# Exploring a minibinder's interface with a flavin reductase-like protein

A protein surface rich in arginine and asparagine poses a chemical problem: water already solvates these groups well, and a binder must compensate for any water it displaces. The site considered here, on a flavin reductase-like domain-containing protein from Chloroflexota, mixes such polar groups with small aliphatic side chains and a few aromatic rings.

Target sequence: MPVSAEMLRQAMRNWTTGVSVVTSCANGVCHGMTVNSFTSVSLDPPLVTVTLNRNTRTQALVAQSGVFGVTILREGQEAISKRFAGHSTEAVDRLAGLETFHLVTGVPLLKDGLVALDCRVVYEYPLPNSVLYIAEVLAIQSGEPGQPLVYHNRTYHKLVR

The binder has 63 residues and meets the target with two helices and a C-terminal loop.

Starting binder sequence: MVEEIRKSHRRSSALLMRAIKEAREAGDEEATKRLQKAFFELFDSYDEIMAALGVEEGDYNLR

The predicted pose of the binder on its target:
Amino acid sequence: MPVSAEMLRQAMRNWTTGVSVVTSCANGVCHGMTVNSFTSVSLDPPLVTVTLNRNTRTQALVAQSGVFGVTILREGQEAISKRFAGHSTEAVDRLAGLETFHLVTGVPLLKDGLVALDCRVVYEYPLPNSVLYIAEVLAIQSGEPGQPLVYHNRTYHKLVR
Amino acid sequence: MVEEIRKSHRRSSALLMRAIKEAREAGDEEATKRLQKAFFELFDSYDEIMAALGVEEGDYNLR
């Protein structure tokens, strides 16, 4: 019997991750989405990956511009995570009213995260319902030292010593 | 039908991105703003269609 989407979803609830917001812009439109698919795949050259669902605003922008930002969220930023996961039914502009900054690509990066990475896509691997991107990290900006926002079993947690 | 809706949406969003680019290059600020707004609305409509059809897709990637 093949593995169903629901079986895999339930299994992945046991995998613990950080939380990131991926942002991008193309043609004067900017948007972002919350992911926990972010990982590092090489230090030299400095490469990271993200997987973005197809037919999303952010994926369409990355496909067009070839650039994206990653902001790794800190403890206490659950509201930011929910905002970029579409759990707010408010304005279509998730970035409105948030403080952002830029590094080299012009993509907005969220202020107050643990770390912001500014990236250029070097490889795009389309899958049936998502796209895997491999990107070179062009610039990094660290925020204040602190603890990560943790995601496990569809719930936000914090690290405990 | 679901796959055809996905393909149609990808084509429509790509054409809309092209229209935005051309309006910006022409310096037509009003058309640019209207088309940028339409880009967001296109995805809102797509999300509603997919939800009504019971298709699990999200404008986020938390697993």

Every structure and binding effect described here is predicted by computation, not measured. Each variant is built from and compared with the current lead, the best design up to that point. Residues belong to the binder unless identified as the target's.

## 1. R6→K + E57→D

This pair is predicted to be beneficial. In helix 1, R6 only grazes target N55 and N129, whereas K6 hydrogen-bonds to the latter. In the loop, E57 has no steady partner, while the D57 backbone bonds to target R9. Both replacements keep their charge and shorten the side chain, suggesting a better geometric fit, although nearby D59 also changes partners. This variant becomes the current lead.

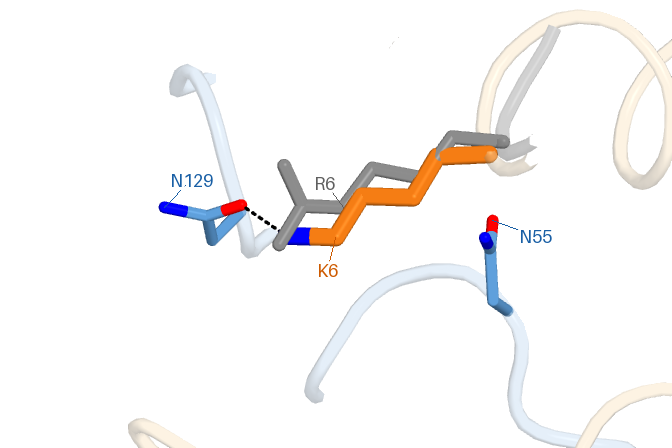
R6→K, with the old side chain in gray, the new one in orange, and target N55 and N129 in blue. These views use one predicted model apiece and draw its polar contacts as dashes; the text counts only contacts that most of the models share.

## 2. R24→Y + F39→W + L62→V

Predicted affinity rises. Y24 in helix 1 extends arginine's contact with target N27 to target G28. W39 in helix 2 meets the same target residues as phenylalanine, V29, R57, A60 and L61, perhaps covering them more fully. In the loop, V62 gives up most of leucine's contact with target T34, N36 and Y151. The individual contributions cannot be separated, and all three replacements are carried forward.

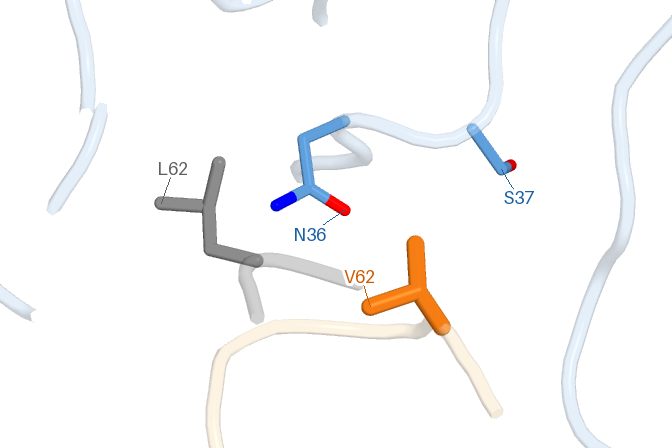
L62→V near target N36 and S37, with the old binder laid onto the new pose.

## 3. F40→Y + Y46→L

These replacements are predicted to be neutral. On helix 2, Y40 adds hydrogen bonds to the target's H31 and V92 backbone but loses contact with target V29. L46 rests against target N55, as tyrosine does. The new bonds may merely repay the cost of taking a hydroxyl out of water. The current lead stands.

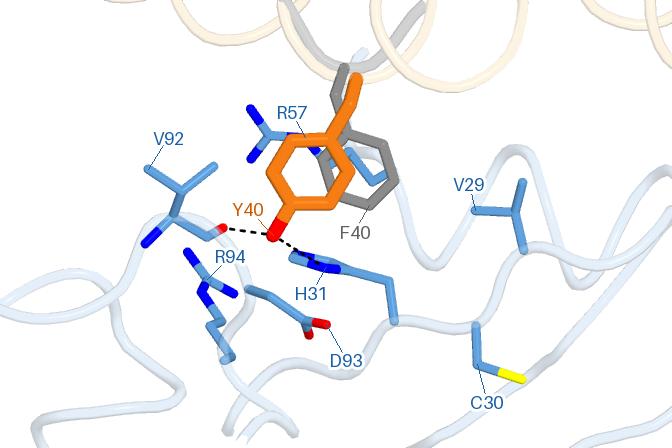
F40→Y among target V29, H31, R57 and V92.

## 4. S13→Y + Y24→T + W39→L

The variant is predicted to bind far more weakly and is set aside. Y13 in helix 1 gains contact with target N55 and A60 and a hydrogen bond to target Q59. However, T24 scarcely reaches target N27, and L39 loses tryptophan's packing against target V29, R57 and L61. Removing two broad rings probably costs more than the new one supplies.

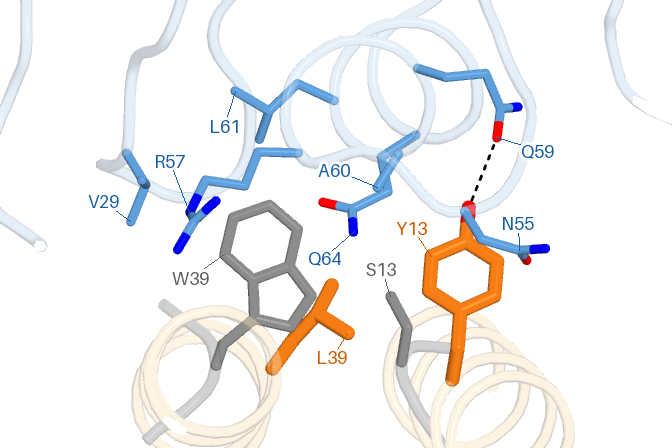
W39→L and S13→Y with target V29, N55, R57, Q59, A60 and L61.

## 5. F43→N + D44→E + V62→L

Predicted affinity falls sharply, so the current lead stays. F43 in helix 2 lies across target N55, T56 and R57, while N43 reaches only the arginine. E44 preserves the salt bridge to target R57, and L62 recovers its earlier contacts. The missing ring at position 43 is therefore the likeliest cause.

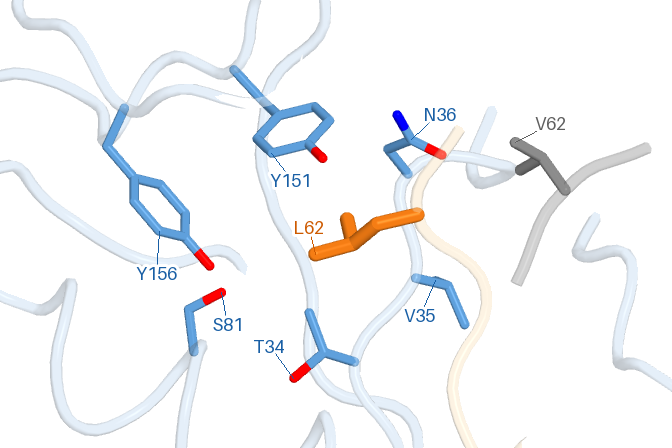
V62→L near target T34, N36 and Y151, with the old binder laid onto the new pose.

## 6. I20→T + F40→N + Y60→S

This combination is predicted to destabilize the complex and is not kept. T20 in helix 1 settles against target N27, and S60 in the loop meets target T34 and A85. N40 gains a hydrogen bond to target R57 but surrenders phenylalanine's packing against target V29, H31 and R57. A small amide seems a poor substitute for that aromatic face.

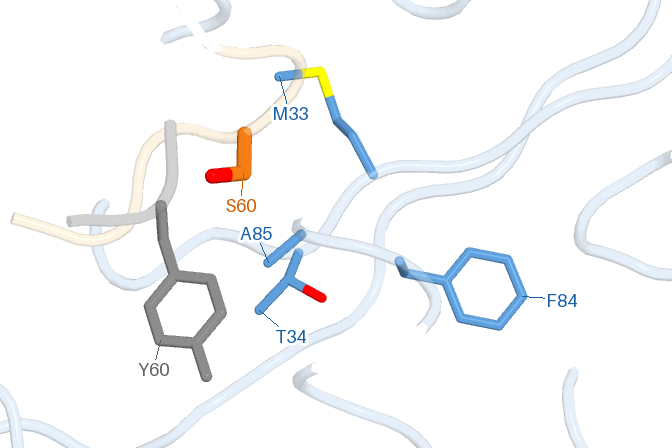
Y60→S near target T34 and A85, with the old binder laid onto the new pose.

## 7. G58→S + Y60→E

Predicted binding is essentially unchanged. In the loop, S58 brushes target N53, where glycine has no steady contact. E60 trades tyrosine's faint contacts for a salt bridge with target R154. Ion pairs compete with hydration, which may explain why this one brings no net gain. Neither replacement is adopted.

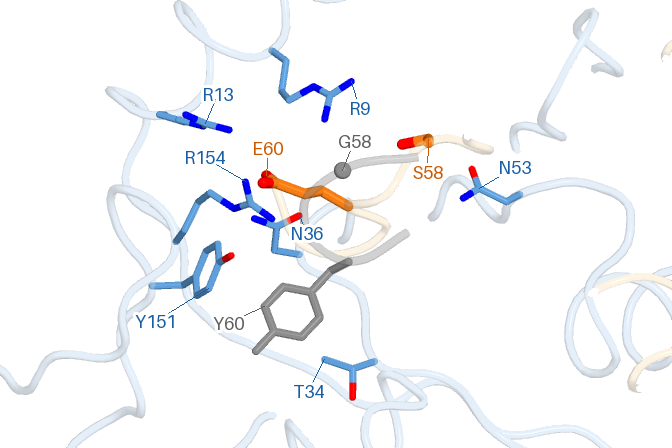
Y60→E and G58→S with target T34, N36, N53 and R154.

## 8. Y24→Q + D57→E

The predicted effect is neutral. Q24 loses tyrosine's contact with target G28 but hydrogen-bonds to the backbone of target N27, plausibly an even exchange. Position 57 lies at the margin of this interface with either acidic side chain. The current lead is retained.

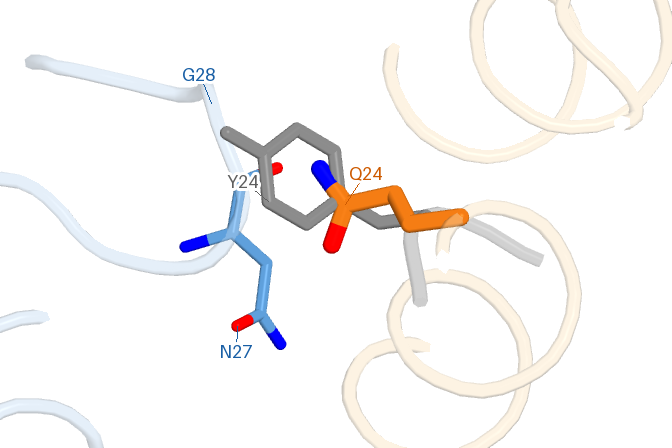
Y24→Q beside target N27 and G28.

## 9. M17→F + F40→V + D57→S

Together these are predicted to be strongly deleterious, and none is kept. F17 in helix 1 adds target A26 and L61 to methionine's contacts, and S57 gives up only marginal ones. V40 still touches target R57 but loses its backbone hydrogen bond there and no longer reaches target V29 or H31. Valine's short reach and modest helix propensity make it the main suspect.

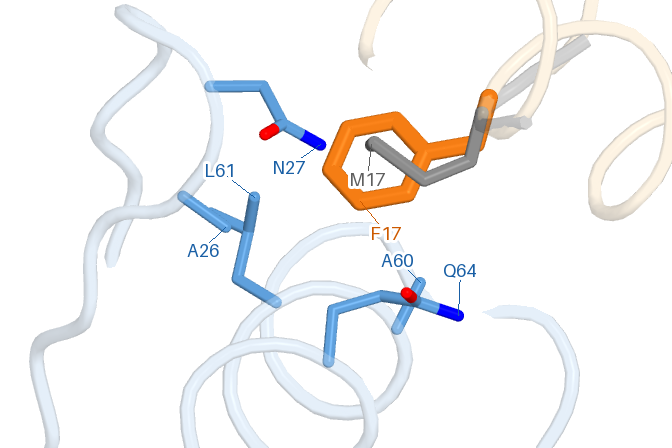
M17→F among target A26, N27, L61 and Q64.

## 10. Q36→Y + F43→L

A large drop in predicted affinity follows. In helix 2 of the current lead, Q36 bonds to the backbone of target N27 and touches target V29, while F43 covers target N55, T56 and R57. The variant cannot be placed reliably on the target, so its contacts offer no explanation. It is discarded.

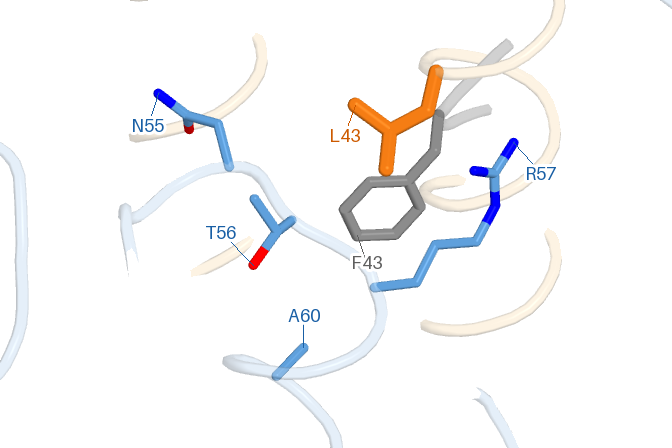
F43→L with target N55, T56, R57 and A60.

## 11. F43→S + E56→D

The complex is predicted to be greatly destabilized, leaving the current lead in place. S43 hydrogen-bonds to target R57, and D56 in the loop turns a glancing contact with target R9 into a salt bridge. Yet serine leaves target N55 and T56 without the ring's cover, and R10 loses its hydrogen bond to target N55. The added polar bonds apparently cannot offset these losses.

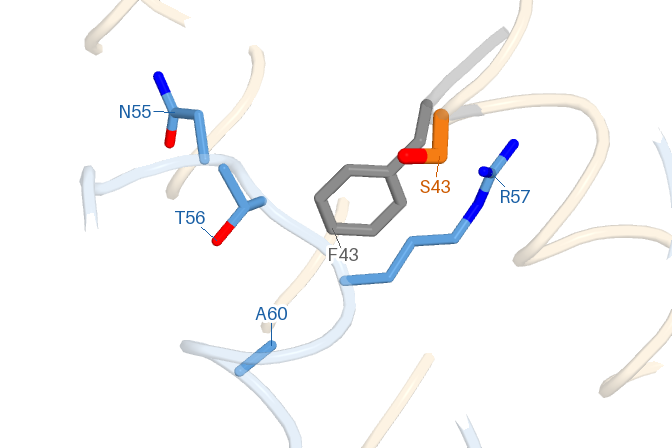
F43→S beside target N55, T56 and R57.

## 12. R10→I + Y24→R + F40→N

Weaker binding is predicted. I10 in helix 1 still touches target N55 but cannot form arginine's hydrogen bond, and R24 loses contact with target G28. N40 again exchanges aromatic packing for a bond to target R57. The resemblance to variant 6 points toward position 40 without isolating it. The current lead stands.

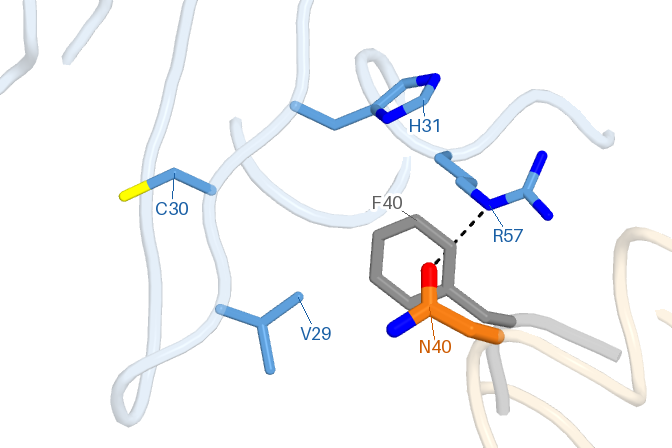
F40→N with target V29, H31 and R57.

## 13. K6→A + Y46→Q + E56→D

This set is predicted to be deleterious and is dropped. A6 loses the hydrogen bonds that K6 makes to target N55 and N129, and Q46 loses tyrosine's contact with target N55. D56 only skims target R9, without the salt bridge of variant 11. Thinner coverage around target N55 is a plausible cause.

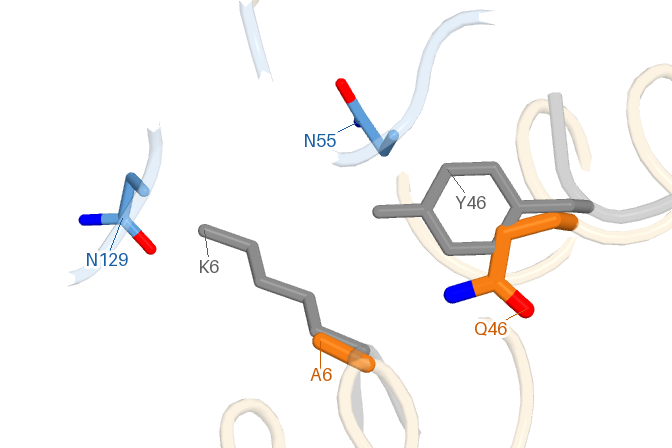
K6→A and Y46→Q near target N55 and N129.

## 14. K6→M + R10→P + F40→Y

Predicted affinity falls, and the variant is not kept. M6 lacks lysine's bond to target N129, and P10 lacks arginine's bond to target N55. Proline may also distort helix 1, which would fit K21 and Y24 losing touch with target N27. Y40 preserves the ring contacts and bonds to the backbone of target C30, making it a less likely cause.

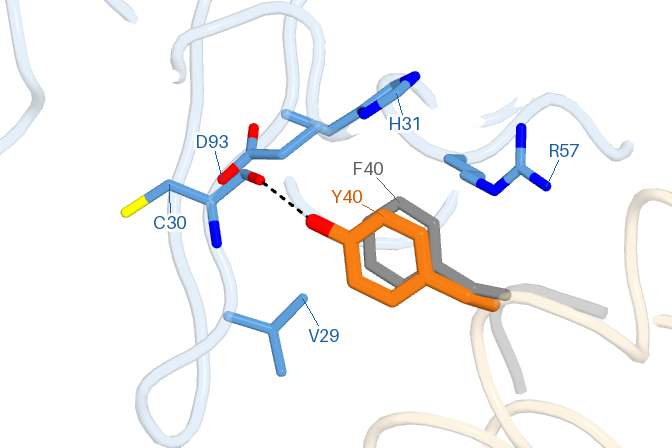
F40→Y among target V29, C30, H31 and R57.

## 15. K6→R + Y24→R + F43→Y

The variant is predicted to bind about as tightly as the current lead, which stays. R6 and R24 return to their sparser original contacts. Y43 covers target N55, T56 and R57 just as phenylalanine does. Set beside the asparagine, leucine and serine variants, this suggests that position 43 needs a flat ring and tolerates a hydroxyl on it.

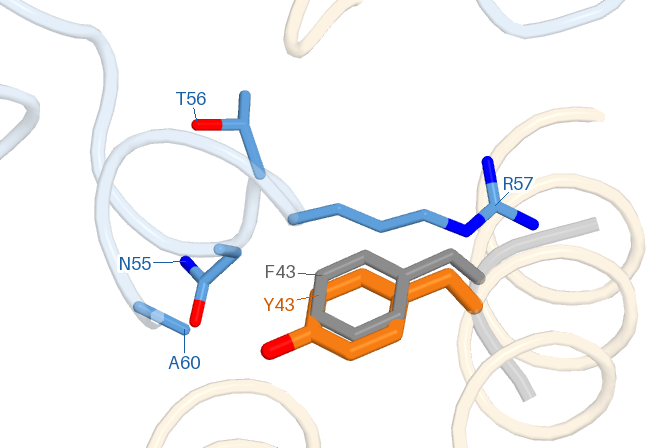
F43→Y beside target N55, T56 and R57.

## 16. F40→P + F43→E + Y60→H

Much weaker binding is predicted, and the variant is rejected. No dependable bound arrangement emerges, so new contacts cannot be assigned. Both F40 and F43 lie against target R57 in the current lead. Removing them while putting proline into helix 2 could disrupt packing and helix shape together. The effect of H60 remains unknown.

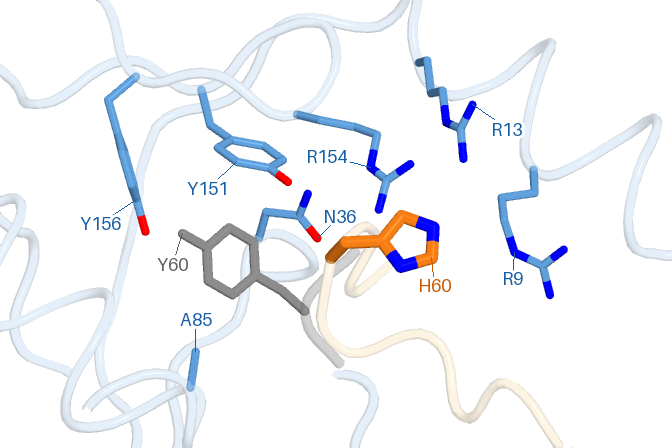
Y60→H near target N36, A85, Y151 and Y156, with the variant laid onto the earlier design's pose.

## 17. K6→E + D44→P + N61→S

Predicted affinity drops steeply. E6 loses the bonds to target N55 and N129, while P44 removes the salt bridge to target R57 and may bend helix 2. In the loop, S61 meets target N36. The binder shifts on the target and R10 loses its hold on target R54 and N55, so the damage is hard to localize. The current lead is unchanged.

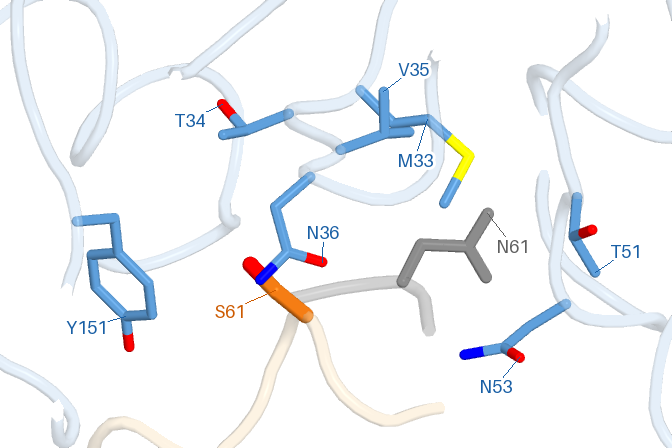
N61→S with target M33, T34, N36 and N53.

## 18. G58→D + Y60→F

This variant is predicted to bind more tightly. D58 hydrogen-bonds to target N53, giving an unengaged loop position a partner. Where Y60 makes only fleeting contact, F60 nestles among target T34, V35, N36, A85, Y151 and Y156. Shedding the hydroxyl may let the ring enter this partly nonpolar pocket, though either replacement could supply the gain. Both join the current lead.

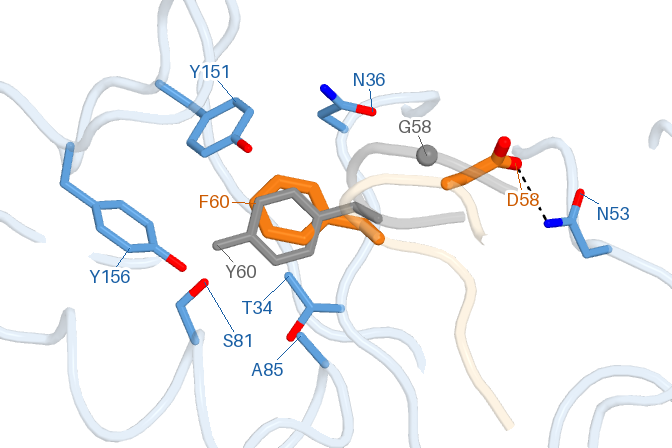
Y60→F and G58→D with target T34, N36, N53, A85, Y151 and Y156.

## 19. W39→E + F60→W

The pair is predicted to be severely deleterious and is not adopted. The variant's placement is too uncertain for its contacts to be interpreted. Glutamate would put a charge where W39 covers the target's nonpolar V29 and L61, and tryptophan may be too large for the pocket that holds F60. Either could contribute.

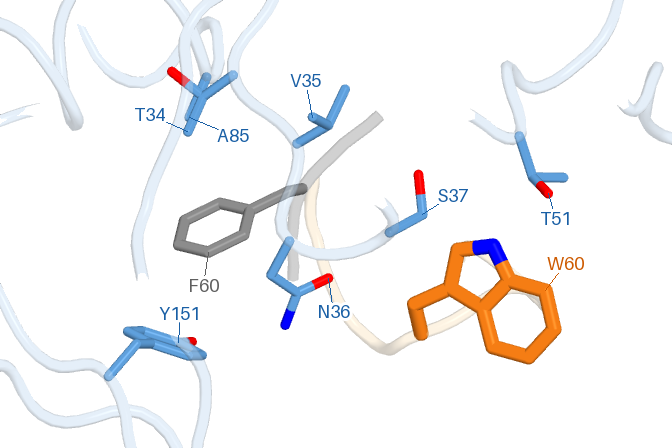
F60→W near target T34, N36, A85 and Y151, with the variant laid onto the earlier design's pose.

## The final design

Variant 18 is the best overall and is predicted to bind far more tightly than the starting design, with a confidently modelled interface. It carries R6→K + R24→Y + F39→W + E57→D + G58→D + Y60→F + L62→V.

Final binder sequence: MVEEIKKSHRRSSALLMRAIKEAYEAGDEEATKRLQKAWFELFDSYDEIMAALGVEDDDFNVR

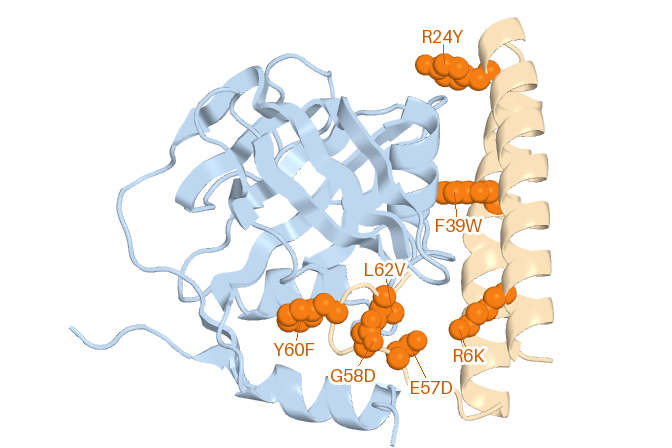
The final complex, with the target in pale blue, the binder in pale orange, and side chains that differ from the start as orange spheres.

## What this target wants from a binder

The predictions favor an aromatic face on helix 2. W39, F40 and F43 gather around target R57 and cover neighboring target V29, H31, N55, T56 and L61, while an acidic residue at position 44 pairs with the arginine's charge. Tyrosine appears acceptable at 40 and 43. Replacements are always tested in groups, so these preferences are inferences, but every variant that removes a ring from 39, 40 or 43 is predicted to bind more weakly.

Around this core, the models favor hydrogen-bonding side chains. K6, H9 and R10 engage target N55, supported by packing from Y46, and K6 and R10 also reach target N129. Q36 bonds to the backbone of target N27 and G28. In the loop, the favored combination is aspartate at 58, facing target N53, and phenylalanine at 60, in the pocket beside target Y151 and Y156. Nearby, E56 and D59 pair with target arginines. Positions 24 and 57 appear more permissive.

The predictions argue against proline in either helix, against stripping contacts from around target N55, and above all against exchanging the central rings for aliphatic, small polar or charged side chains, even when a new hydrogen bond comes in return.